# A nanobody against a nitrogen fixation protein

The target was a nitrogen fixation protein from Hyphomicrobiales, possibly just one domain of it.

Target sequence: MRVAVASDDFLNVTGHAGKAVRFLVYEAEANVPPREVGRLDLAADLTIHEFRCDGPHPLFGMRAVIAGSAGAGFVRRLAEHGVETAITAERDPATAVSHWAAGTLAPPGPHDHEGGCGCNCG

Starting nanobody: QVQLQESGGGLVQAGGSLRLSCAASGYDFDDGLTGWYRQAPGKEREFVAAIGYDDRTRYADSVKGRFTISRDNAKNTVYLQMNSLKPEDTAVYYCAAAEGTGSAKEYWGQGTQVTVSS

Predicted starting complex, target first:
Amino acid sequence: MRVAVASDDFLNVTGHAGKAVRFLVYEAEANVPPREVGRLDLAADLTIHEFRCDGPHPLFGMRAVIAGSAGAGFVRRLAEHGVETAITAERDPATAVSHWAAGTLAPPGPHDHEGGCGCNCG
Amino acid sequence: QVQLQESGGGLVQAGGSLRLSCAASGYDFDDGLTGWYRQAPGKEREFVAAIGYDDRTRYADSVKGRFTISRDNAKNTVYLQMNSLKPEDTAVYYCAAAEGTGSAKEYWGQGTQVTVSS
């Protein structure tokens, strides 16, 4: 299973997934240490917030996206493409992926909530 | 350079079938997300079907049960089998792909015309 983690510095789980340009990409399965298999470094017009067209997007091919926060629009749009969004207080990307695969991922912290993200493809 | 080339379009009577092909050069379909999109005259382009690197598929509600997307990795080709075609399926069909890692470039084919007569 490929899982993307929003990570502005490629070191930590970061928030604002709809505006994020950087993601770590892991291969994950239950009870196996996750393996980083690649990275996404999106152009500014390819963030989910800016992605306006009906077309393929690398995040639409993931099993899930893990982030510190994401707007309701981001969550809805990924769900429309069969992609789970998982929001967490966990800061370590590999730990977050491992816990997601096991169904034990820590929930978001009280200050990680963000407002909705409006997304259109056009 | 990456190129996607669609083929297999044409004129068909309602109730008939067509198989579209999308062949790639300079891009491996098993490393990302590939989809079919269509645009009818006077309408916006719309999603038809997609296949991921893990063979997970998705379909628009309007084509579910009639269309099947598949990938042949040995031929580096993605297919769209279209059955029980309706006049409403008339459109230019585009193959498109997005890389699963890196700069996340997306690629589009030139399109192939499908015309379904009543």

The site centred on the target's D54–H57 loop and the helical residues P58, F60 and G61. Around them lay strands carrying R2, V25 and V37–D41, and a helix end at E80–G82. Numbering is sequential along each chain rather than by an antibody scheme, and all mutations were in the binder. The structures and changes in binding described here were predicted computationally, not measured.

## CDR2 and the rim of the site

Trial 1 changed Y to F at position 53, and predicted affinity stayed about the same. The ring still lay against target R2 but lost its hydrogen bond to that residue's backbone, suggesting the bond contributed little. The starting design remained the running best.

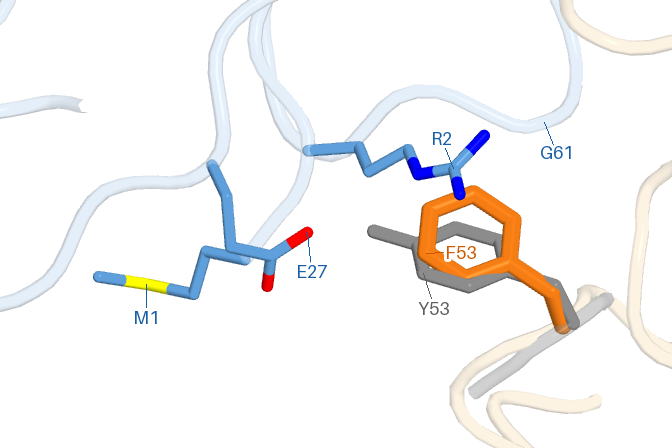
Y to F at position 53, with the old side chain gray, the new one orange, and target residues including R2 and G61 blue. Dashes in these pictures mark polar contacts in a single prediction; some don't hold up in repeat predictions, and the text doesn't count them.

Y to H at position 53, in trial 2, left the design about as likely to bind, by the model. Histidine also kept the contact with target R2 without the hydrogen bond, so several flat rings apparently served here. Tyrosine stayed.

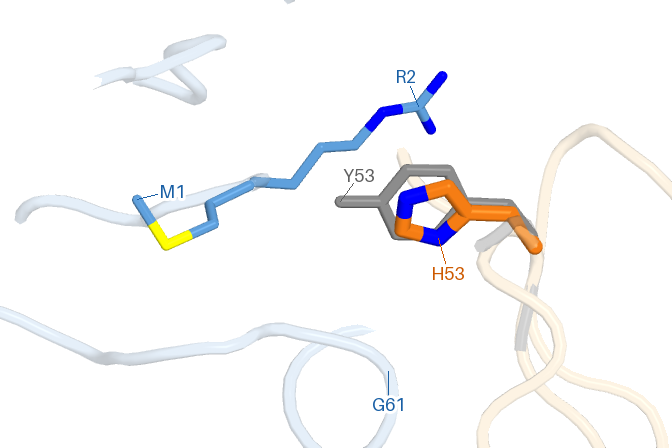
Y to H at position 53, beside target M1, R2 and G61.

Trial 3 combined R to G at position 56 with R to K at position 58, with no real change in predicted affinity. Glycine gave up a hydrogen bond to the target's G82 backbone but removed a positive charge near target R63, perhaps an even trade. Lysine bonded to the backbone of target F60 and H81 instead of E80. Neither was kept.

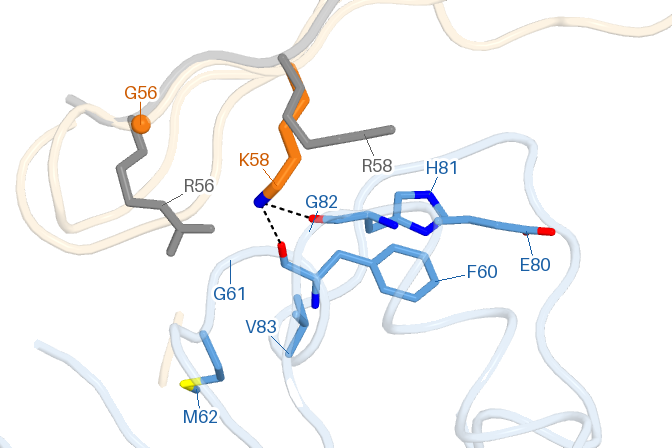
R to G at position 56 and R to K at position 58, with target F60, E80, H81 and G82.

In trial 4, R to S at position 56 and R to G at position 58 left predicted affinity level. Neither new residue held a steady contact, so the arginines' bonds to the target's E80 and G82 backbone seemed to bring little net benefit. The starting design stood.

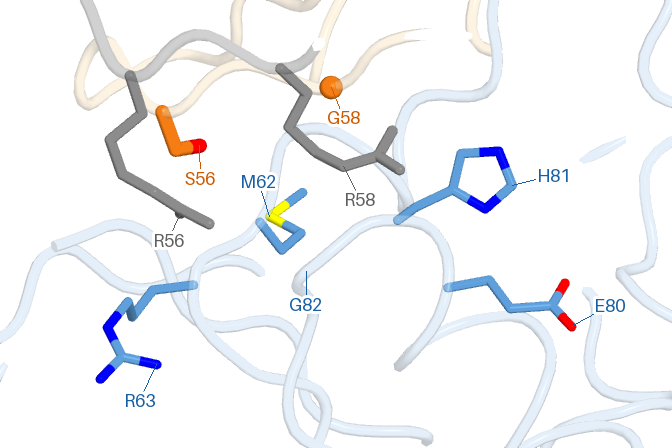
R to S at position 56 and R to G at position 58, near target R63, E80 and G82.

## CDR3, its neighbours and the central loop

Trial 5 changed G to L at position 100, and predicted affinity was higher. Glycine had only grazed target V25, L40, P58 and M62, whereas leucine settled against P58 and G61, probably covering nonpolar surface that had been left open. This became the running best.

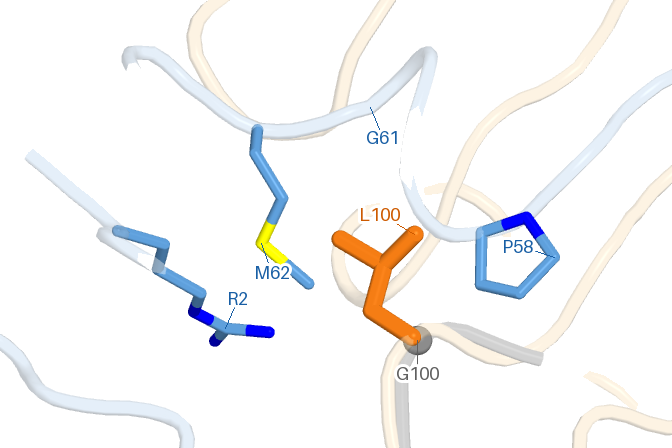
G to L at position 100, with target R2, P58, G61 and M62.

Trial 6 paired A to F at position 98 with T to W at position 101, and the design was far less likely to bind, by the model. Alanine had rested on target P56, and threonine on V25 and G38. The variant could not be placed reliably. Crowding by either large ring was plausible, and both were discarded.

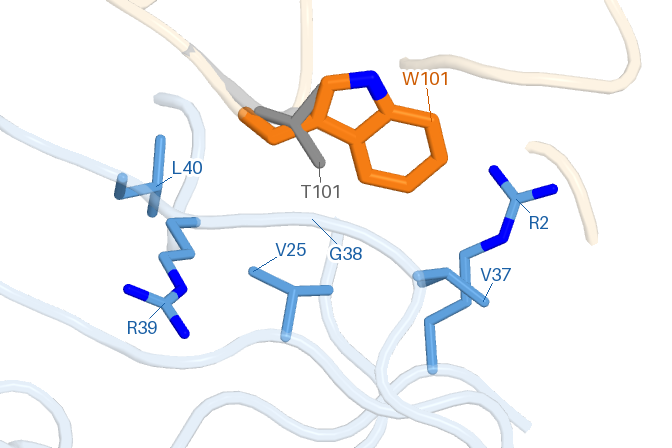
T to W at position 101, among target V25, G38 and L40.

With L to G at position 33 and R to S at position 56, trial 7 gave much lower predicted affinity. No dependable binding arrangement emerged. Since serine at 56 had been tolerated in trial 4, the likelier cause was removing the leucine that covered target P56, F60 and G61.

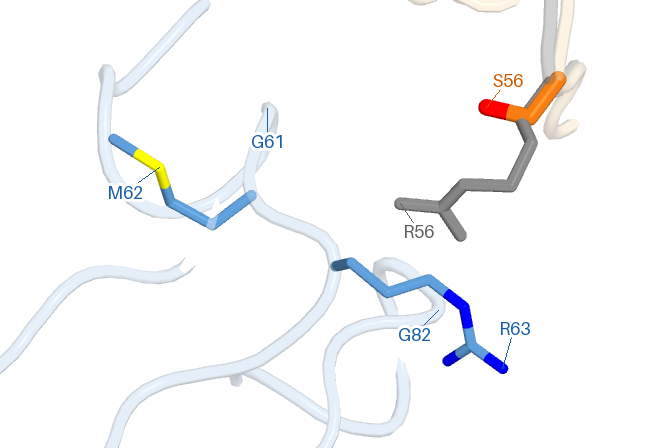
R to S at position 56, laid onto the earlier design's pose, with target M62, R63 and G82.

Trial 8 introduced A to Y at position 97 and A to V at position 98, making binding more likely, by the model. Alanine at 98 had met only target P56, while valine spanned P56, H57 and P58. Position 97 hardly reached the target either way, so valine looked the likelier contributor, though it was not tested alone. Both entered the running best.

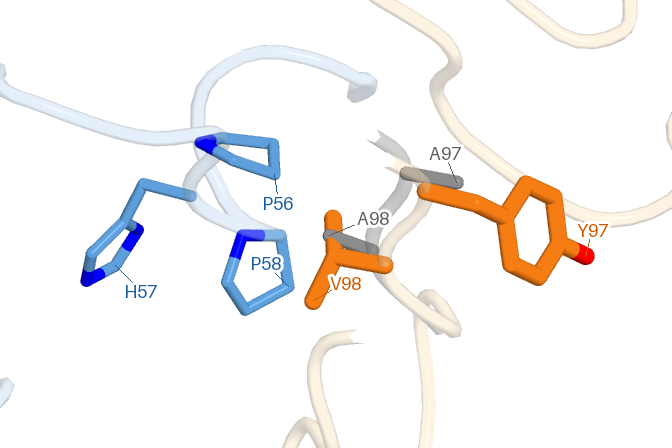
A to Y at position 97 and A to V at position 98, against target P56, H57 and P58.

In trial 9, R to D at position 56 and T to I at position 101 lowered predicted affinity. Aspartate might have been expected to attract target R63, but it found no steady partner, and the bond to target G82 was lost. Isoleucine merely repeated threonine's contacts with target V25 and G38. Either mutation could have been responsible.

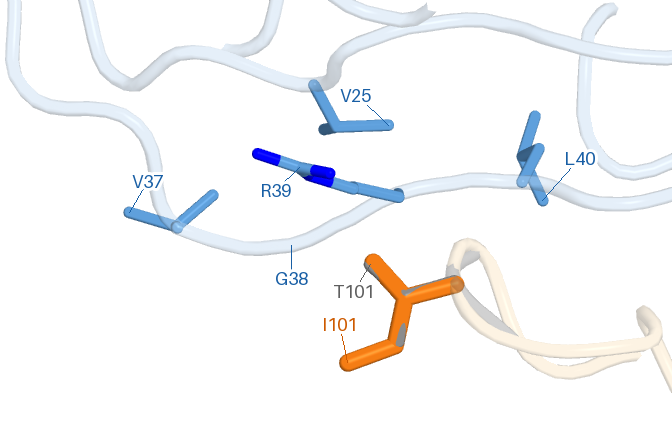
T to I at position 101, with target V25, G38 and R39.

Trial 10, S to T at position 103, made no appreciable difference to predicted affinity. Both residues only brushed target D41, apparently giving the extra methyl group nothing to do. Serine stayed.

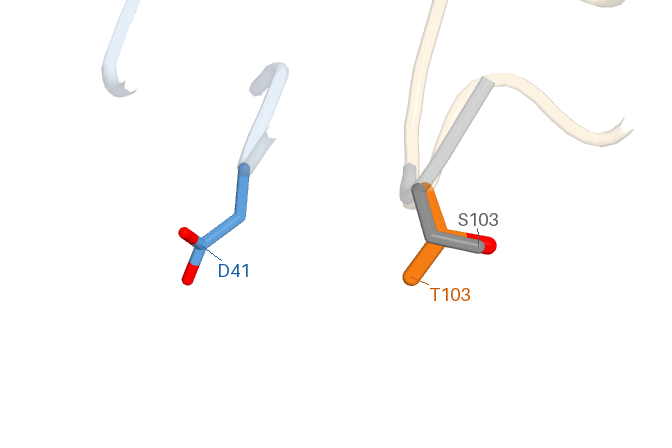
S to T at position 103, beside target D41.

After V to L at position 98 in trial 11, predicted affinity was far lower. Leucine touched the same target residues, P56, H57 and P58, but binder Y37 and R45 lost their hydrogen bonds to the target backbone at G55 and D54. The longer side chain may have pushed that loop off the nanobody framework, a size limit that would also fit the phenylalanine of trial 6.

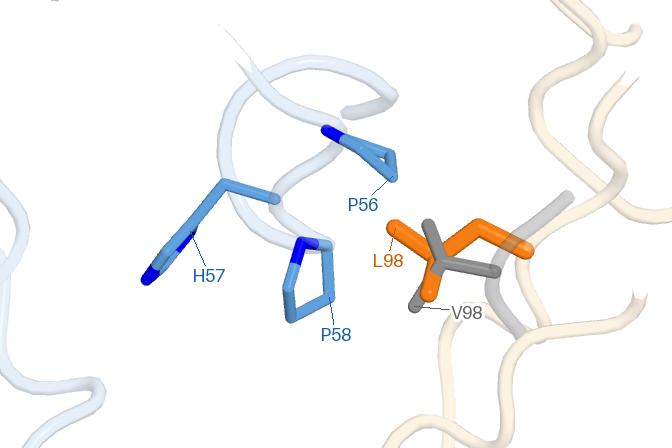
V to L at position 98, against target P56, H57 and P58.

Trial 12 made L to Y at position 33 and Y to A at position 97, and binding was about equally likely, by the model. Tyrosine at 33 kept leucine's contacts with target F60 and G61 and added P56, while position 97 stayed peripheral. Unless the effects cancelled, neither mattered much, and the running best was unchanged.

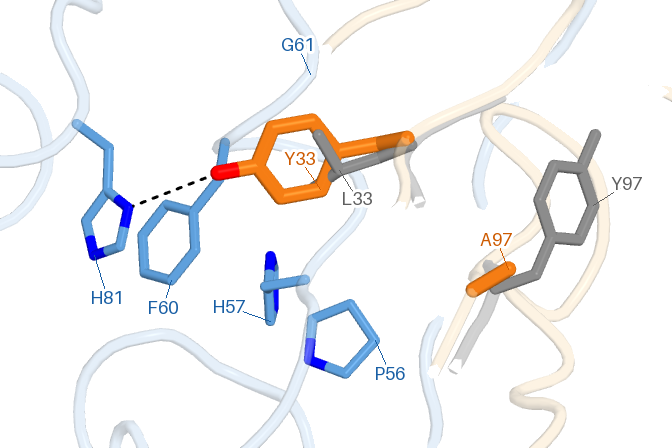
L to Y at position 33 and Y to A at position 97, with target P56, F60 and G61.

## The far end of CDR3 and the surrounding contacts

Trial 13 brought A to G at position 104 and E to Q at position 106, and predicted affinity rose. Glycine gave up alanine's packing on target P58. Where glutamate had scarcely reached the target, glutamine lay on P56 and hydrogen-bonded to its backbone. An amide can donate such a bond and a carboxylate cannot, which may explain the gain, although glycine's flexibility could also have helped. Both were carried forward.

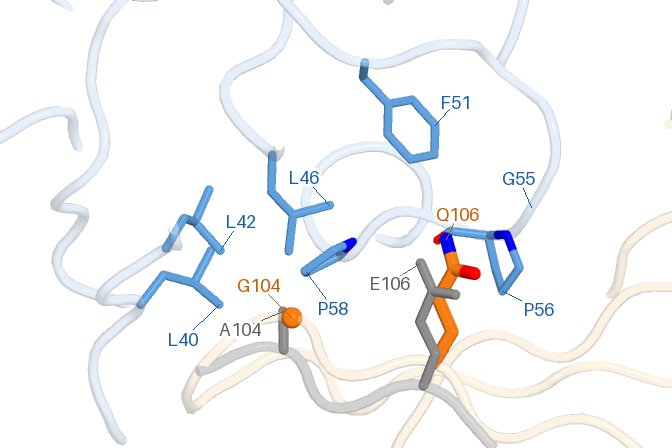
A to G at position 104 and E to Q at position 106, with target L46, P56 and P58.

T to L at position 101 and G to P at position 104, in trial 14, made the design less likely to bind, by the model. Leucine kept the contacts with target V25 and G38, and proline gained packing on target L40, L42 and P58, while binder L100 left target R2. Proline may have constrained CDR3 awkwardly, or leucine may have suited the strand less well than threonine.

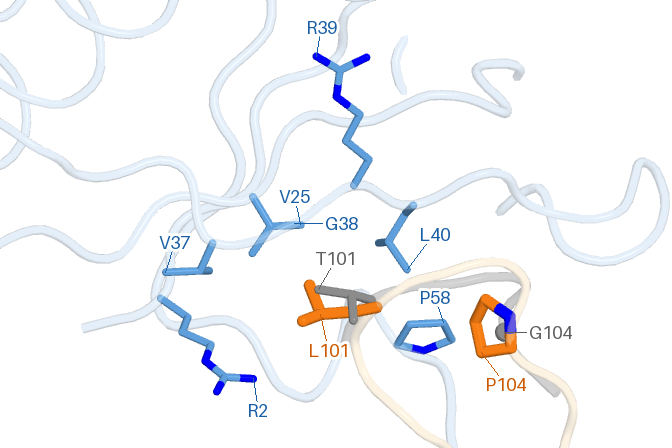
T to L at position 101 and G to P at position 104, with target V25, G38, L40 and P58.

Trial 15 combined L to Y at position 33 with T to L at position 101, and predicted affinity fell. Both kept their positions' contacts, with tyrosine adding target P56, but binder Y37 lost its bond to target G55. Tyrosine at 33 had been tolerated in trial 12, so suspicion fell on position 101.

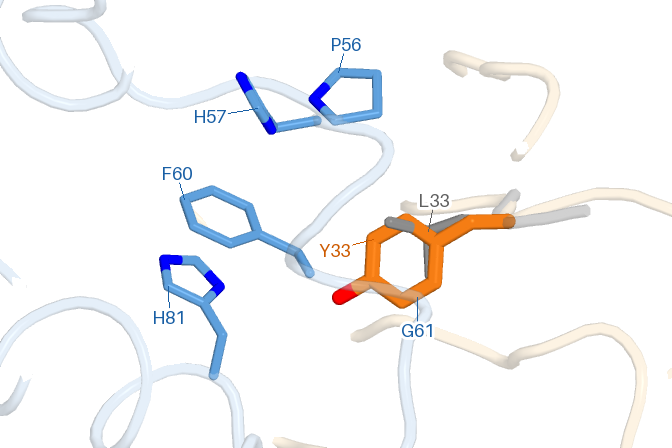
L to Y at position 33, beside target P56, F60 and G61.

In trial 16, L to N at position 33 and A to V at position 96 gave sharply lower predicted affinity. Polar asparagine only skimmed target F60 and G61, where leucine had packed, and valine sat less closely on target P56 than alanine had. Binder Y37 and R45 also lost their hold on target D54. The result fitted a need for a large, mostly nonpolar residue at 33, though valine may have shared the blame.

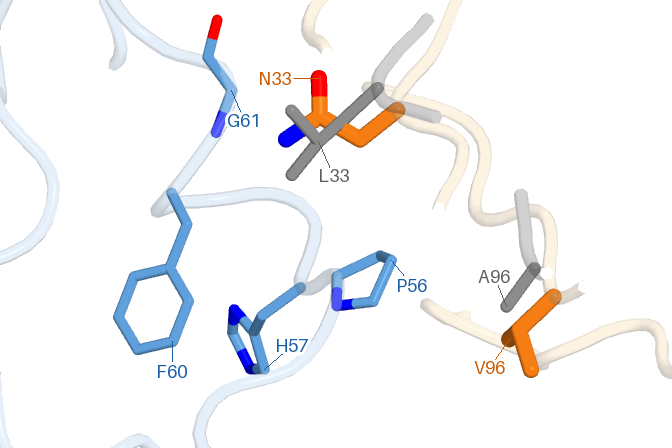
L to N at position 33 and A to V at position 96, with target P56, H57, F60 and G61.

Trial 17 changed R to E at position 56 and L to M at position 100; by the model, binding became less likely. Glutamate lost arginine's hydrogen bonds to the backbone of target M62 and G82, and methionine exchanged target P58 for M62. Either loss could have mattered.

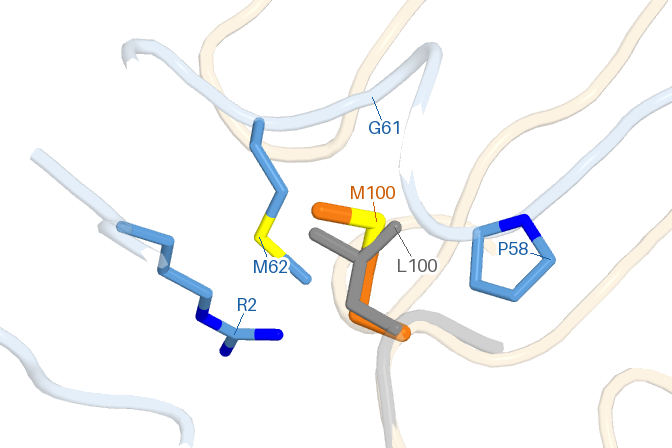
L to M at position 100, with target R2, P58, G61 and M62.

With G to Y at position 102 in trial 18, predicted affinity was lower. The main-chain hydrogen bonds with target R39 and D41 survived, so the contacts did not explain the drop. Glycine may simply have adopted the required backbone shape more easily.

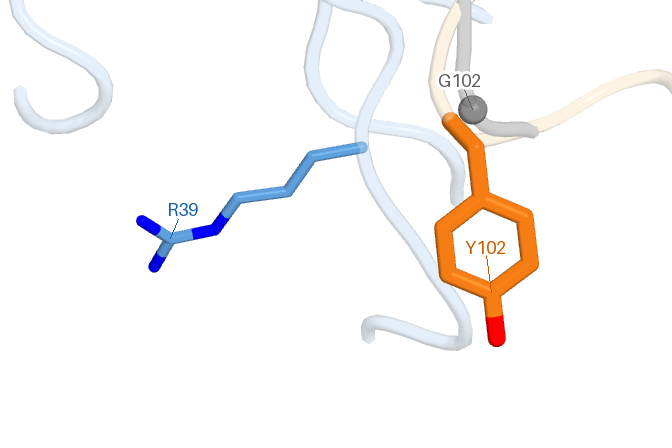
G to Y at position 102, beside target R39.

## The interface as a whole

The best design overall came from trial 13, with far higher predicted affinity than the start and a confidently modelled interface. Its new residues were Y97, V98, L100, G104 and Q106.

Final nanobody: QVQLQESGGGLVQAGGSLRLSCAASGYDFDDGLTGWYRQAPGKEREFVAAIGYDDRTRYADSVKGRFTISRDNAKNTVYLQMNSLKPEDTAVYYCAYVELTGSGKQYWGQGTQVTVSS

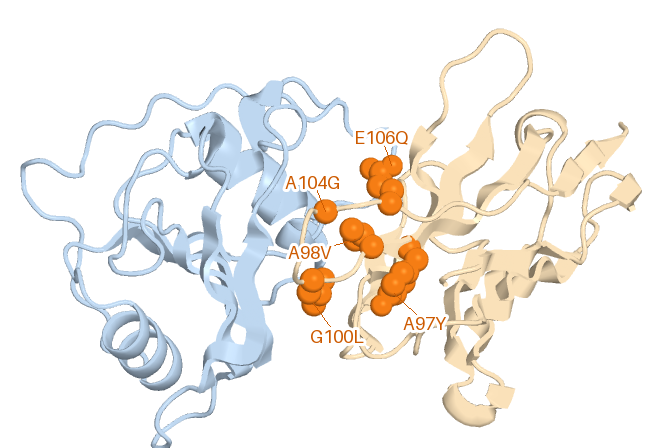
The whole final complex, with the target pale blue, the binder pale orange and the side chains that differ from the start as orange spheres.

The predictions favored a binder fitted closely around the target's D54–G61 stretch. That meant leucine, or possibly tyrosine, at binder position 33, alanine at 96, compact valine at 98 and leucine at 100, with glycine at 104 accompanying a hydrogen-bonding glutamine at 106. Binder framework residues Y37, R45 and W108 held the same loop, while binder T101 and G102 lay along the target's strand. CDR2 was more permissive, accepting other rings at 53 and the loss of both arginines.

The model disfavored anything larger than valine at 98, and tyrosine at 102. On evidence from paired mutations only, it also argued against glycine or asparagine at 33, acids at 56, valine at 96, methionine at 100, larger hydrophobic residues at 101 and proline at 104. Added bulk seemed to help predicted binding only where there was room for it without disturbing the backbone hydrogen bonds.